Designing a minibinder against a bacterial YdhG-like protein

The site on this bacterial YdhG-like domain-containing protein poses a problem of mixed chemistry. Methionines and aromatic rings, many of them in loops, lie among histidines, a glutamine and charged side chains. A binder has to cover the nonpolar surface while leaving the polar groups either paired or open to water.

The target sequence is: MASDFDQAFAQLKNVFARRLGHLAVSEDTPSIYSVSCRTPSPFPQHKGHAMWFGSVKKGKAYVSFHLMPLYMNPPLMSAVPPGLKKRMQGKTCFNFKTAPEPELLEQLGQLVEAAKKDWTLKKFL

The starting design, a helical minibinder of 67 residues, is: QSLREELRGFKSREELIDFAEYHVLWWAFRYRRAARSGDGSDEELREIIRDMIEFLREVHEALQRLQ

Predicted structure:
Amino acid sequence: MASDFDQAFAQLKNVFARRLGHLAVSEDTPSIYSVSCRTPSPFPQHKGHAMWFGSVKKGKAYVSFHLMPLYMNPPLMSAVPPGLKKRMQGKTCFNFKTAPEPELLEQLGQLVEAAKKDWTLKKFL
Amino acid sequence: QSLREELRGFKSREELIDFAEYHVLWWAFRYRRAARSGDGSDEELREIIRDMIEFLREVHEALQRLQ
């Protein structure tokens, strides 16, 4: 049977995988799933490489969901619902030891869509 | 726009620090991918490190100007 970590990883991966749009899968292994922009970054220090949007990582202690646009969007960070806020580590990482409740998965999906809109407006995506 | 022009645009030390942290994590992400795939050359890995250090030097100077 799949472990709690495997179930959490699969469900969290699907939050991104169902909402790719213009995002590309940049890592896809049993322990890490990453999504990145397809177009060159507008930041000169990125030297034409694409920006990293998010990841799901199966770690030793928890499965983490990383949503990188939160670093540069204080209003969206402030709008993170309480249930997700309890699981935050730092500004962009949400930690899970078990498969998330459906409400938390829906809330993460809403944050992903808002983040995609933000990065489209900023011309990152 | 140049990095220095972008960094001058920050009015808040906290916002500049968050911007810098995203970029450091972005270079860490690139390093991990290149190293893990086995396709990353030593030259590419060294370039990532060099670029991150140069970026942090620019951030440091910008933070001093915001005091």

All structures and effects on binding described here are computed estimates, untested by experiment.

The binder's second helix supplies most of the starting interface. Its Tyr22 lies against target Met51, Met68, Tyr71, Met72 and Trp119, and its Trp26 against target His46, His49, Met51 and Trp52. The first helix reaches target Phe43, and the third meets target Gln45 and Lys47. Every change is made in the binder, and each mutant is compared with the parent sequence, meaning the best design up to that point.

Y22W+F29Q leaves the prediction about where it was. On the second helix, Trp22 keeps the tyrosine's nonpolar partners and adds target Phe43, but gives up the hydrogen bond to the backbone of target Trp52. Further along, Gln29 still lies against that tryptophan but lacks the phenylalanine's contact with target Ser34. Extra ring surface may offset the lost interactions, though the two changes cannot be separated. Neither is kept.

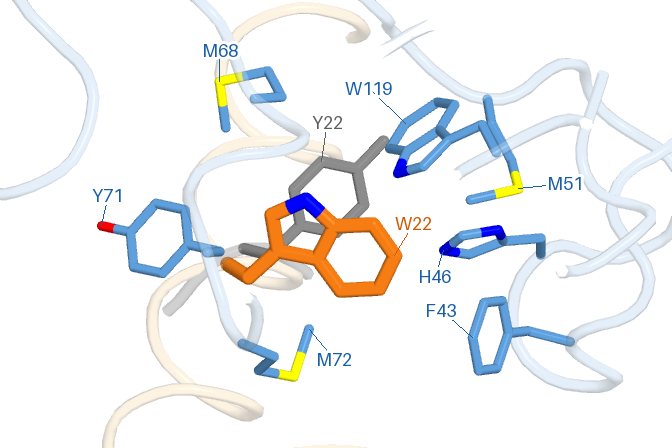
Y22W near target Phe43, Met51, Met68, Tyr71, Met72 and Trp119, with the old side chain gray, the new one orange and target residues blue. Here and below, any dashes link polar atoms that lie close in one sampled model; only those that persist from model to model count as bonds in the text.

E14Y+F55Y is predicted to be harmless but brings no gain. Tyr14, on the second helix, loses the glutamate's salt bridge to target Lys91 and finds no lasting partner. Tyr55, on the third, rests on target Gln45 just as phenylalanine does. The salt bridge from position 14 appears dispensable, and the parent sequence stands.

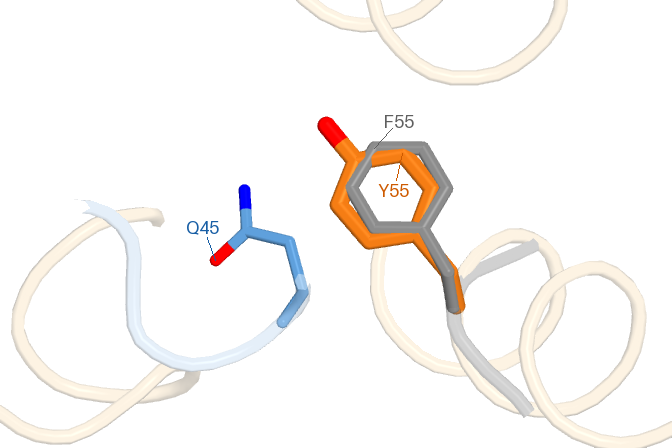
F55Y beside target Gln45.

With R33Q, the calculation shows no real preference, and the change is set aside. Arg33, on the second helix, hydrogen-bonds to the backbone of target Ser26 and lies against that residue and target Glu27. Glutamine preserves the hydrogen bond and the Glu27 contact, suggesting that a neutral donor can stand in for the charged one.

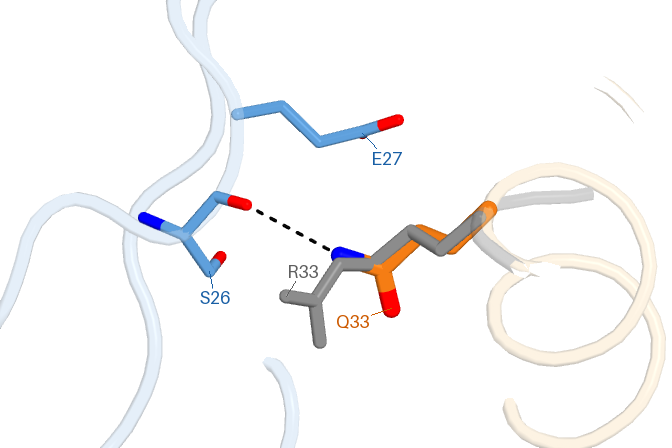
R33Q with target Ser26 and Glu27.

D18G+H23T gives a large predicted loss. In the parent sequence, Asp18 forms a salt bridge with target Lys91, while His23 touches target Phe43 and hydrogen-bonds to target Gln45 and His46. The mutant cannot be placed reliably on the target, so its contacts are unknown. Threonine may be too short to reach the polar partners, and both new residues tend to weaken a helix, but the blame cannot be assigned from this pair.

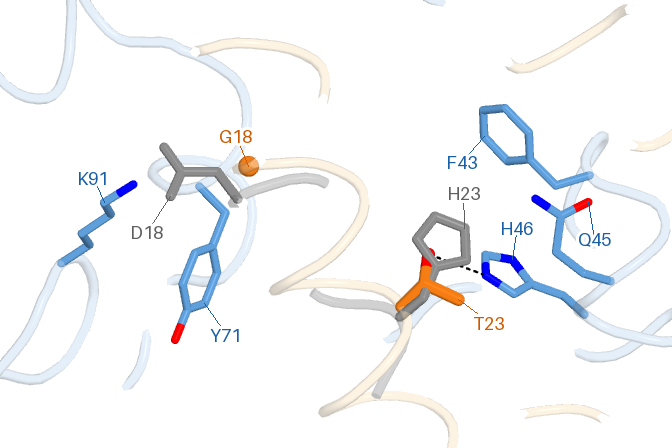
D18G+H23T with target Phe43, Gln45, His46, Tyr71 and Lys91.

L3H+F29I comes out far behind in the prediction. Position 3, on the first helix, only grazes the target with either side chain. Ile29 keeps contact with target Trp52 and loses target Ser34, as glutamine does without evident harm, so the contacts do not explain the drop. A side chain branched close to the backbone may fit poorly at position 29, or His3 may disturb the binder's own packing.

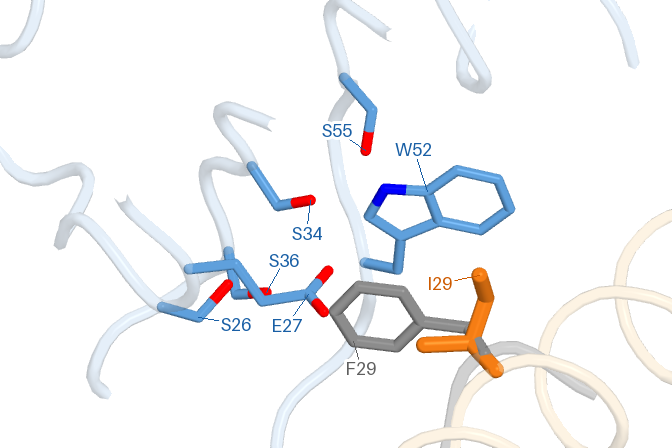
F29I among target Ser26, Glu27, Ser34 and Trp52.

E21L+R32W is strongly disfavored by the calculation. Both changes replace a charge on the second helix with nonpolar surface. Leu21 still touches target Tyr71 but cannot form the glutamate's hydrogen bond to it. Trp32 exchanges the arginine's salt bridge with target Glu27 for contact with target Ile32. The new nonpolar contact apparently does not repay the cost, which could come from either position.

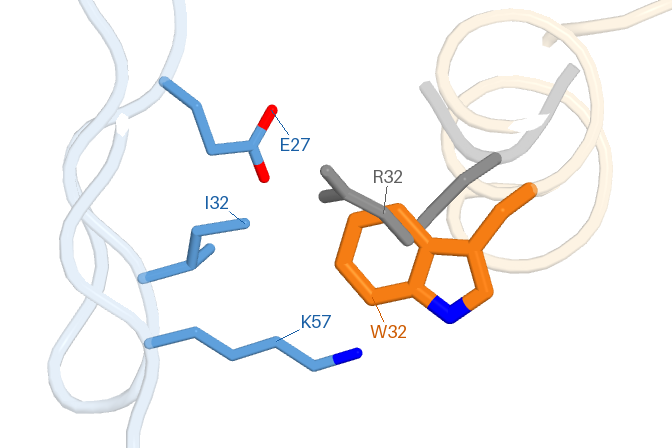
R32W near target Glu27, Ile32 and Lys57.

R33K makes little difference to the modelled interface. Lysine stays against target Glu27 but loses the hydrogen bond to the backbone of target Ser26. Since glutamine gives up the charge and lysine the hydrogen bond, neither feature seems essential on its own. The parent sequence retains arginine.

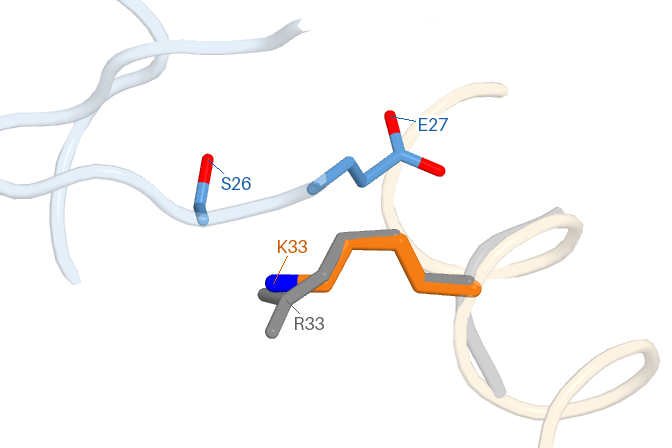
R33K alongside target Ser26 and Glu27.

F29Y comes out level with the parent sequence in the prediction. The ring remains on target Trp52, and the contact with target Ser34 gives way to a hydrogen bond with target Ser26. A hydroxyl must shed water to form such a bond, which may be why it brings no net benefit. The change is not kept.

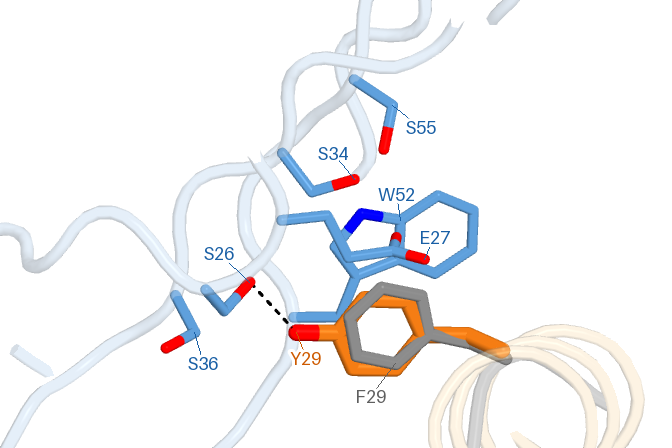
F29Y with target Ser26, Ser34, Ser36 and Trp52.

With F29H, the modelled interface improves. Histidine keeps the contact with target Trp52 and loses the one with target Ser34. Elsewhere on the helix, binder Asp18 gains contact with target Tyr71 and a hydrogen bond to the backbone of target Met72. A smaller, more polar ring may suit the serine-rich surroundings and let the helix settle differently, although His29 itself gains no partner. This mutant becomes the parent sequence.

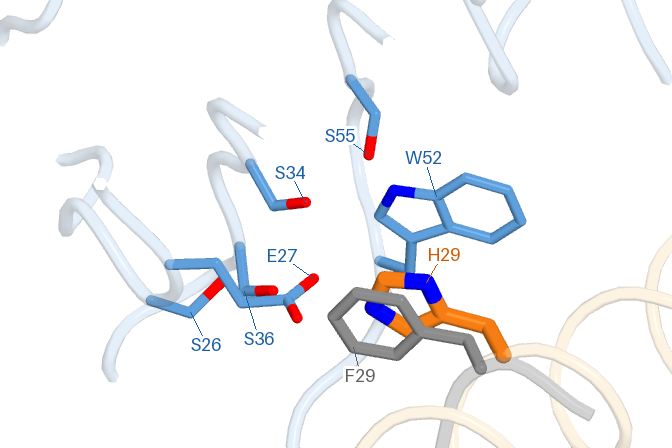
F29H with target Ser26, Ser34, Ser36, Trp52 and Ser55.

E6L is predicted to be harmful. On the first helix, both glutamate and leucine lie against target Phe43, and the contacts offer no explanation for the difference. An aromatic neighbor on the target does not guarantee that a more hydrophobic side chain will help.

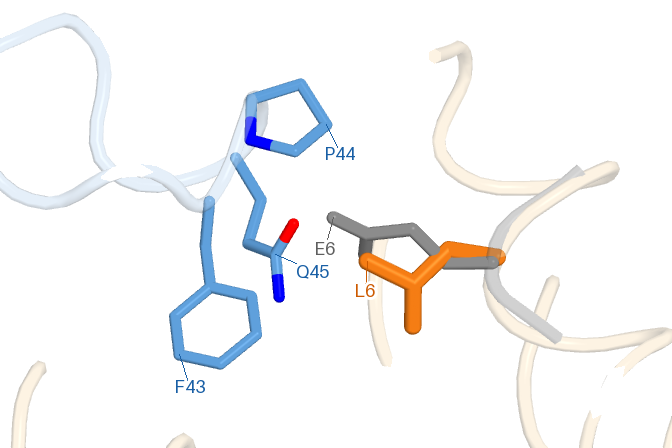
E6L beside target Phe43, Pro44 and Gln45.

The modelled interface deteriorates with L25P+R33A. Leu25, within the second helix, touches target Met68 and Tyr71, whereas proline reaches only the tyrosine. Ala33 loses the hydrogen bond to target Ser26 and scarcely meets target Glu27. Binder Asp18 and Phe19 also lose their interactions with target Met72. Proline lacks the backbone hydrogen needed for regular helical bonding, so distortion is a plausible cause, but the shortening at position 33 may contribute.

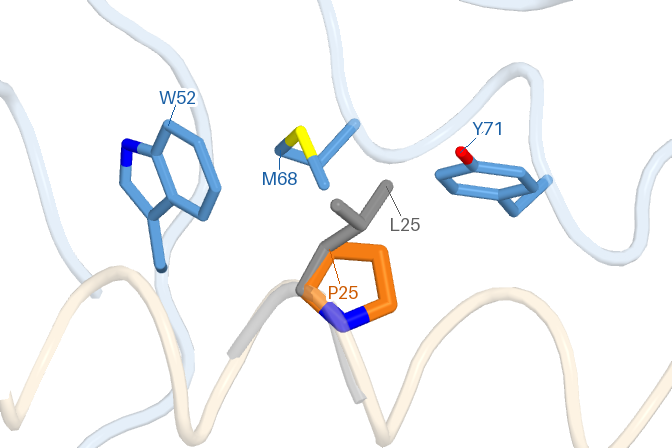
L25P near target Trp52, Met68 and Tyr71.

E6M+F19N is about neutral in the calculation and is not carried forward. Met6 maintains the contact with target Phe43. On the second helix, Asn19 keeps target Met72 but no longer reaches Phe43 as the phenylalanine does. Either the ring at position 19 contributes little, or the flexible methionine makes up for its removal.

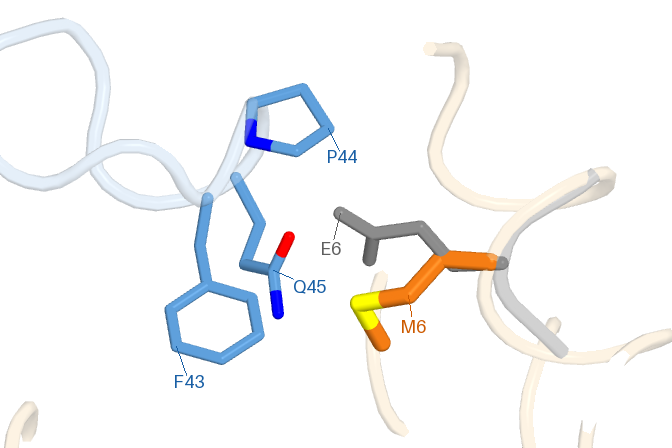
E6M with target Phe43, Pro44 and Gln45.

For D51W, the predicted loss is large. In the parent sequence, Asp51 and Glu47 on the third helix both form salt bridges with target Lys47. Tryptophan lies against the lysine, but both bridges disappear, as does the hydrogen bond from binder Asp18 to target Met72. Because this change comes alone, it points clearly to position 51, where charge pairing probably suits the lysine better than a bulky ring.

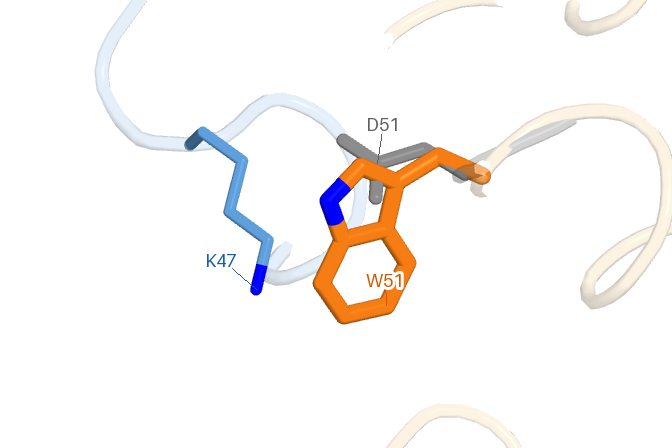
D51W next to target Lys47.

E21I+W27Q falls far behind the parent sequence in the prediction. Ile21 touches target Tyr71 without the glutamate's hydrogen bond. Gln27 only brushes target Gln45, against which the tryptophan rests, and binder His23 loses its hydrogen bond to that same residue. Either change on this helix could be responsible. Leucine and isoleucine at position 21 both appear in strongly disfavored pairs, which hints at a preference for glutamate without proving one.

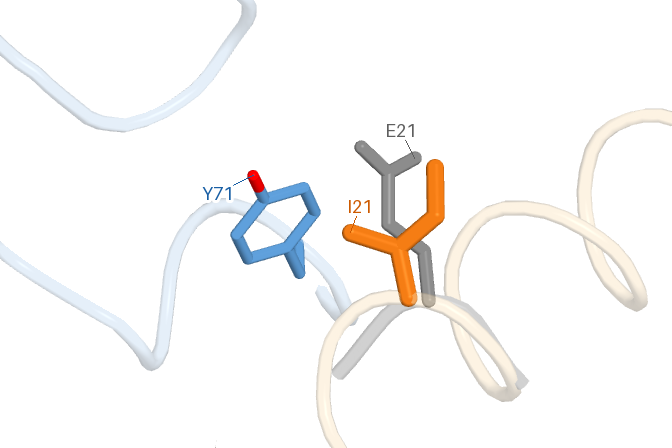
E21I beside target Tyr71.

H23N+L25A is favored by the calculation. In the current parent sequence, His23 lies against target Phe43, Gln45 and His46 but hydrogen-bonds only to Gln45. Asn23 gives up that packing and hydrogen-bonds to both Gln45 and His46. Ala25 largely withdraws from the leucine's contacts with target Met68 and Tyr71, while binder Glu21 trades its hydrogen bond to Tyr71 for a salt bridge with target Lys91. The compact amide may fit its polar partners better, and alanine may relieve crowding while supporting the helix. Neither can be credited alone, and both join F29H in the parent sequence.

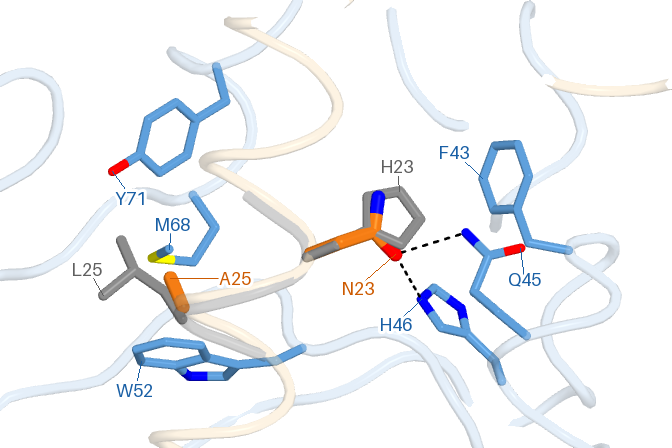
H23N+L25A with target Phe43, Gln45, His46, Trp52, Met68 and Tyr71.

Y22K results in a predicted loss. Lysine retains only target Tyr71 from the tyrosine's partners, giving up target Met51, Met68, Met72 and Trp119 along with the hydrogen bond to the backbone of target Trp52. A thin, charged chain is probably a poor replacement for a broad ring among methionines and aromatics, where its charge is costly to bury.

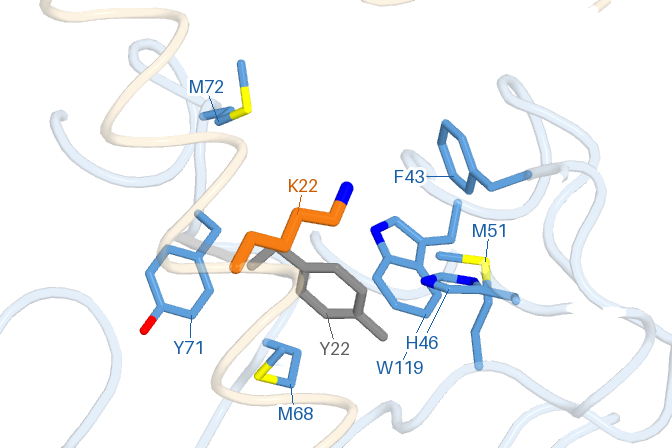
Y22K among target Met51, Met68, Tyr71, Met72 and Trp119.

D18G by itself is predicted to be harmless, with no gain to justify keeping it. Glycine loses the aspartate's salt bridge to target Lys91 and its hydrogen bond to target Met72, and hardly reaches target Tyr71. Binder Glu21, already paired with Lys91, now also rests against it and may compensate. This casts suspicion on H23T in the earlier D18G+H23T mutant, although the parent sequence has changed since then.

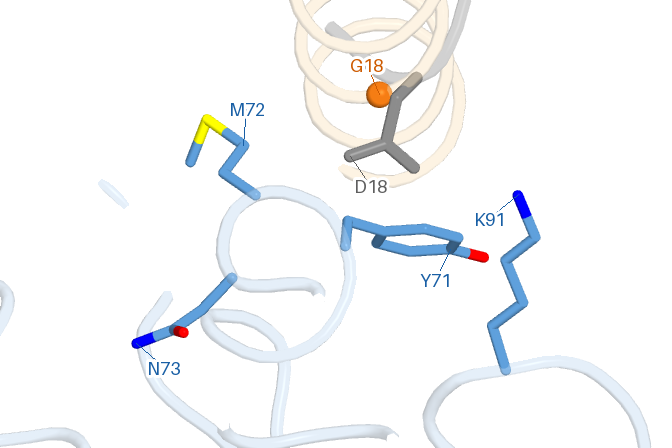
D18G near target Tyr71, Met72, Asn73 and Lys91.

R32D is neither favored nor disfavored by the calculation, so arginine stays. Arg32 forms a salt bridge with target Glu27 but also sits near the like charge of target Lys57, whereas aspartate makes no persistent contact. Removing an attraction and a repulsion together may roughly cancel. The earlier drop with E21L+R32W is therefore unlikely to come from losing this salt bridge alone.

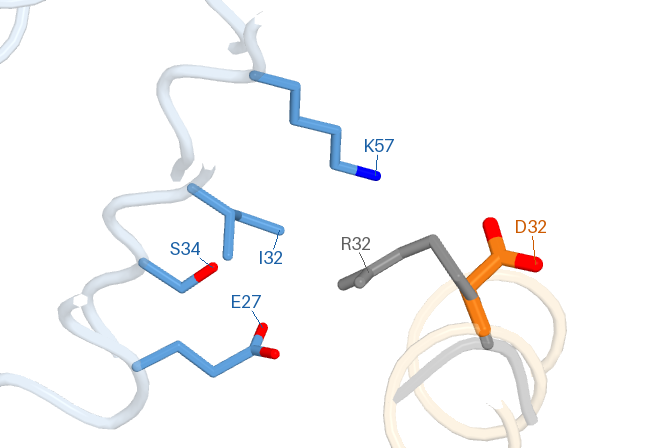
R32D with target Glu27, Ile32, Ser34 and Lys57.

The best design overall carries H23N+L25A+F29H. It comes out far ahead of the starting design in the prediction, and its interface is modelled with confidence.

Its sequence is: QSLREELRGFKSREELIDFAEYNVAWWAHRYRRAARSGDGSDEELREIIRDMIEFLREVHEALQRLQ

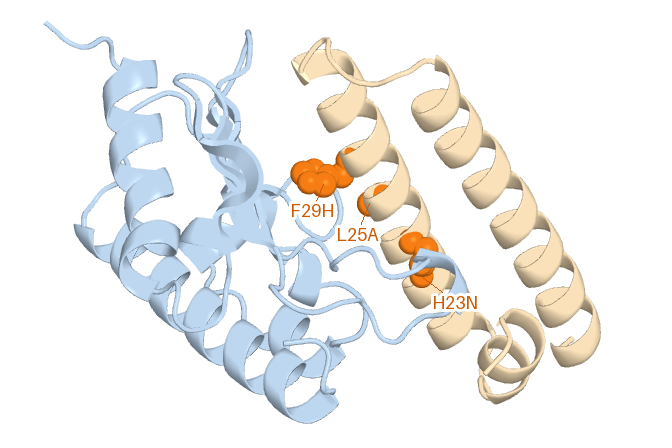
The whole final complex, with the target pale blue, the binder pale orange and the side chains of H23N+L25A+F29H as orange spheres.

For this target, the predictions favor a helix with large aromatic residues at the center of the interface and compact polar ones nearby. Binder position 22 suits a broad ring, tyrosine or probably tryptophan, among the target's methionines and aromatics. Binder Trp26 and Arg30 meet the loop around target His49, although their importance is inferred from contacts alone. Histidine is the best residue tried at position 29, against target Trp52. Asparagine at 23, hydrogen-bonded to target Gln45 and His46, is favored in combination with alanine at 25.

The predictions also favor acidic side chains facing target Lys47 and Lys91, most clearly binder Asp51 for the former and more tentatively binder Glu21 for the latter. Binder positions 14, 18, 32 and 33 can each give up a salt bridge or hydrogen bond at little predicted cost. The clearest choices to avoid are tryptophan at 51, lysine at 22 and leucine at 6. Proline at 25, threonine at 23, isoleucine at 29, aliphatic residues at 21 and glutamine in place of Trp27 are also suspect, but each is disfavored only in the company of another change.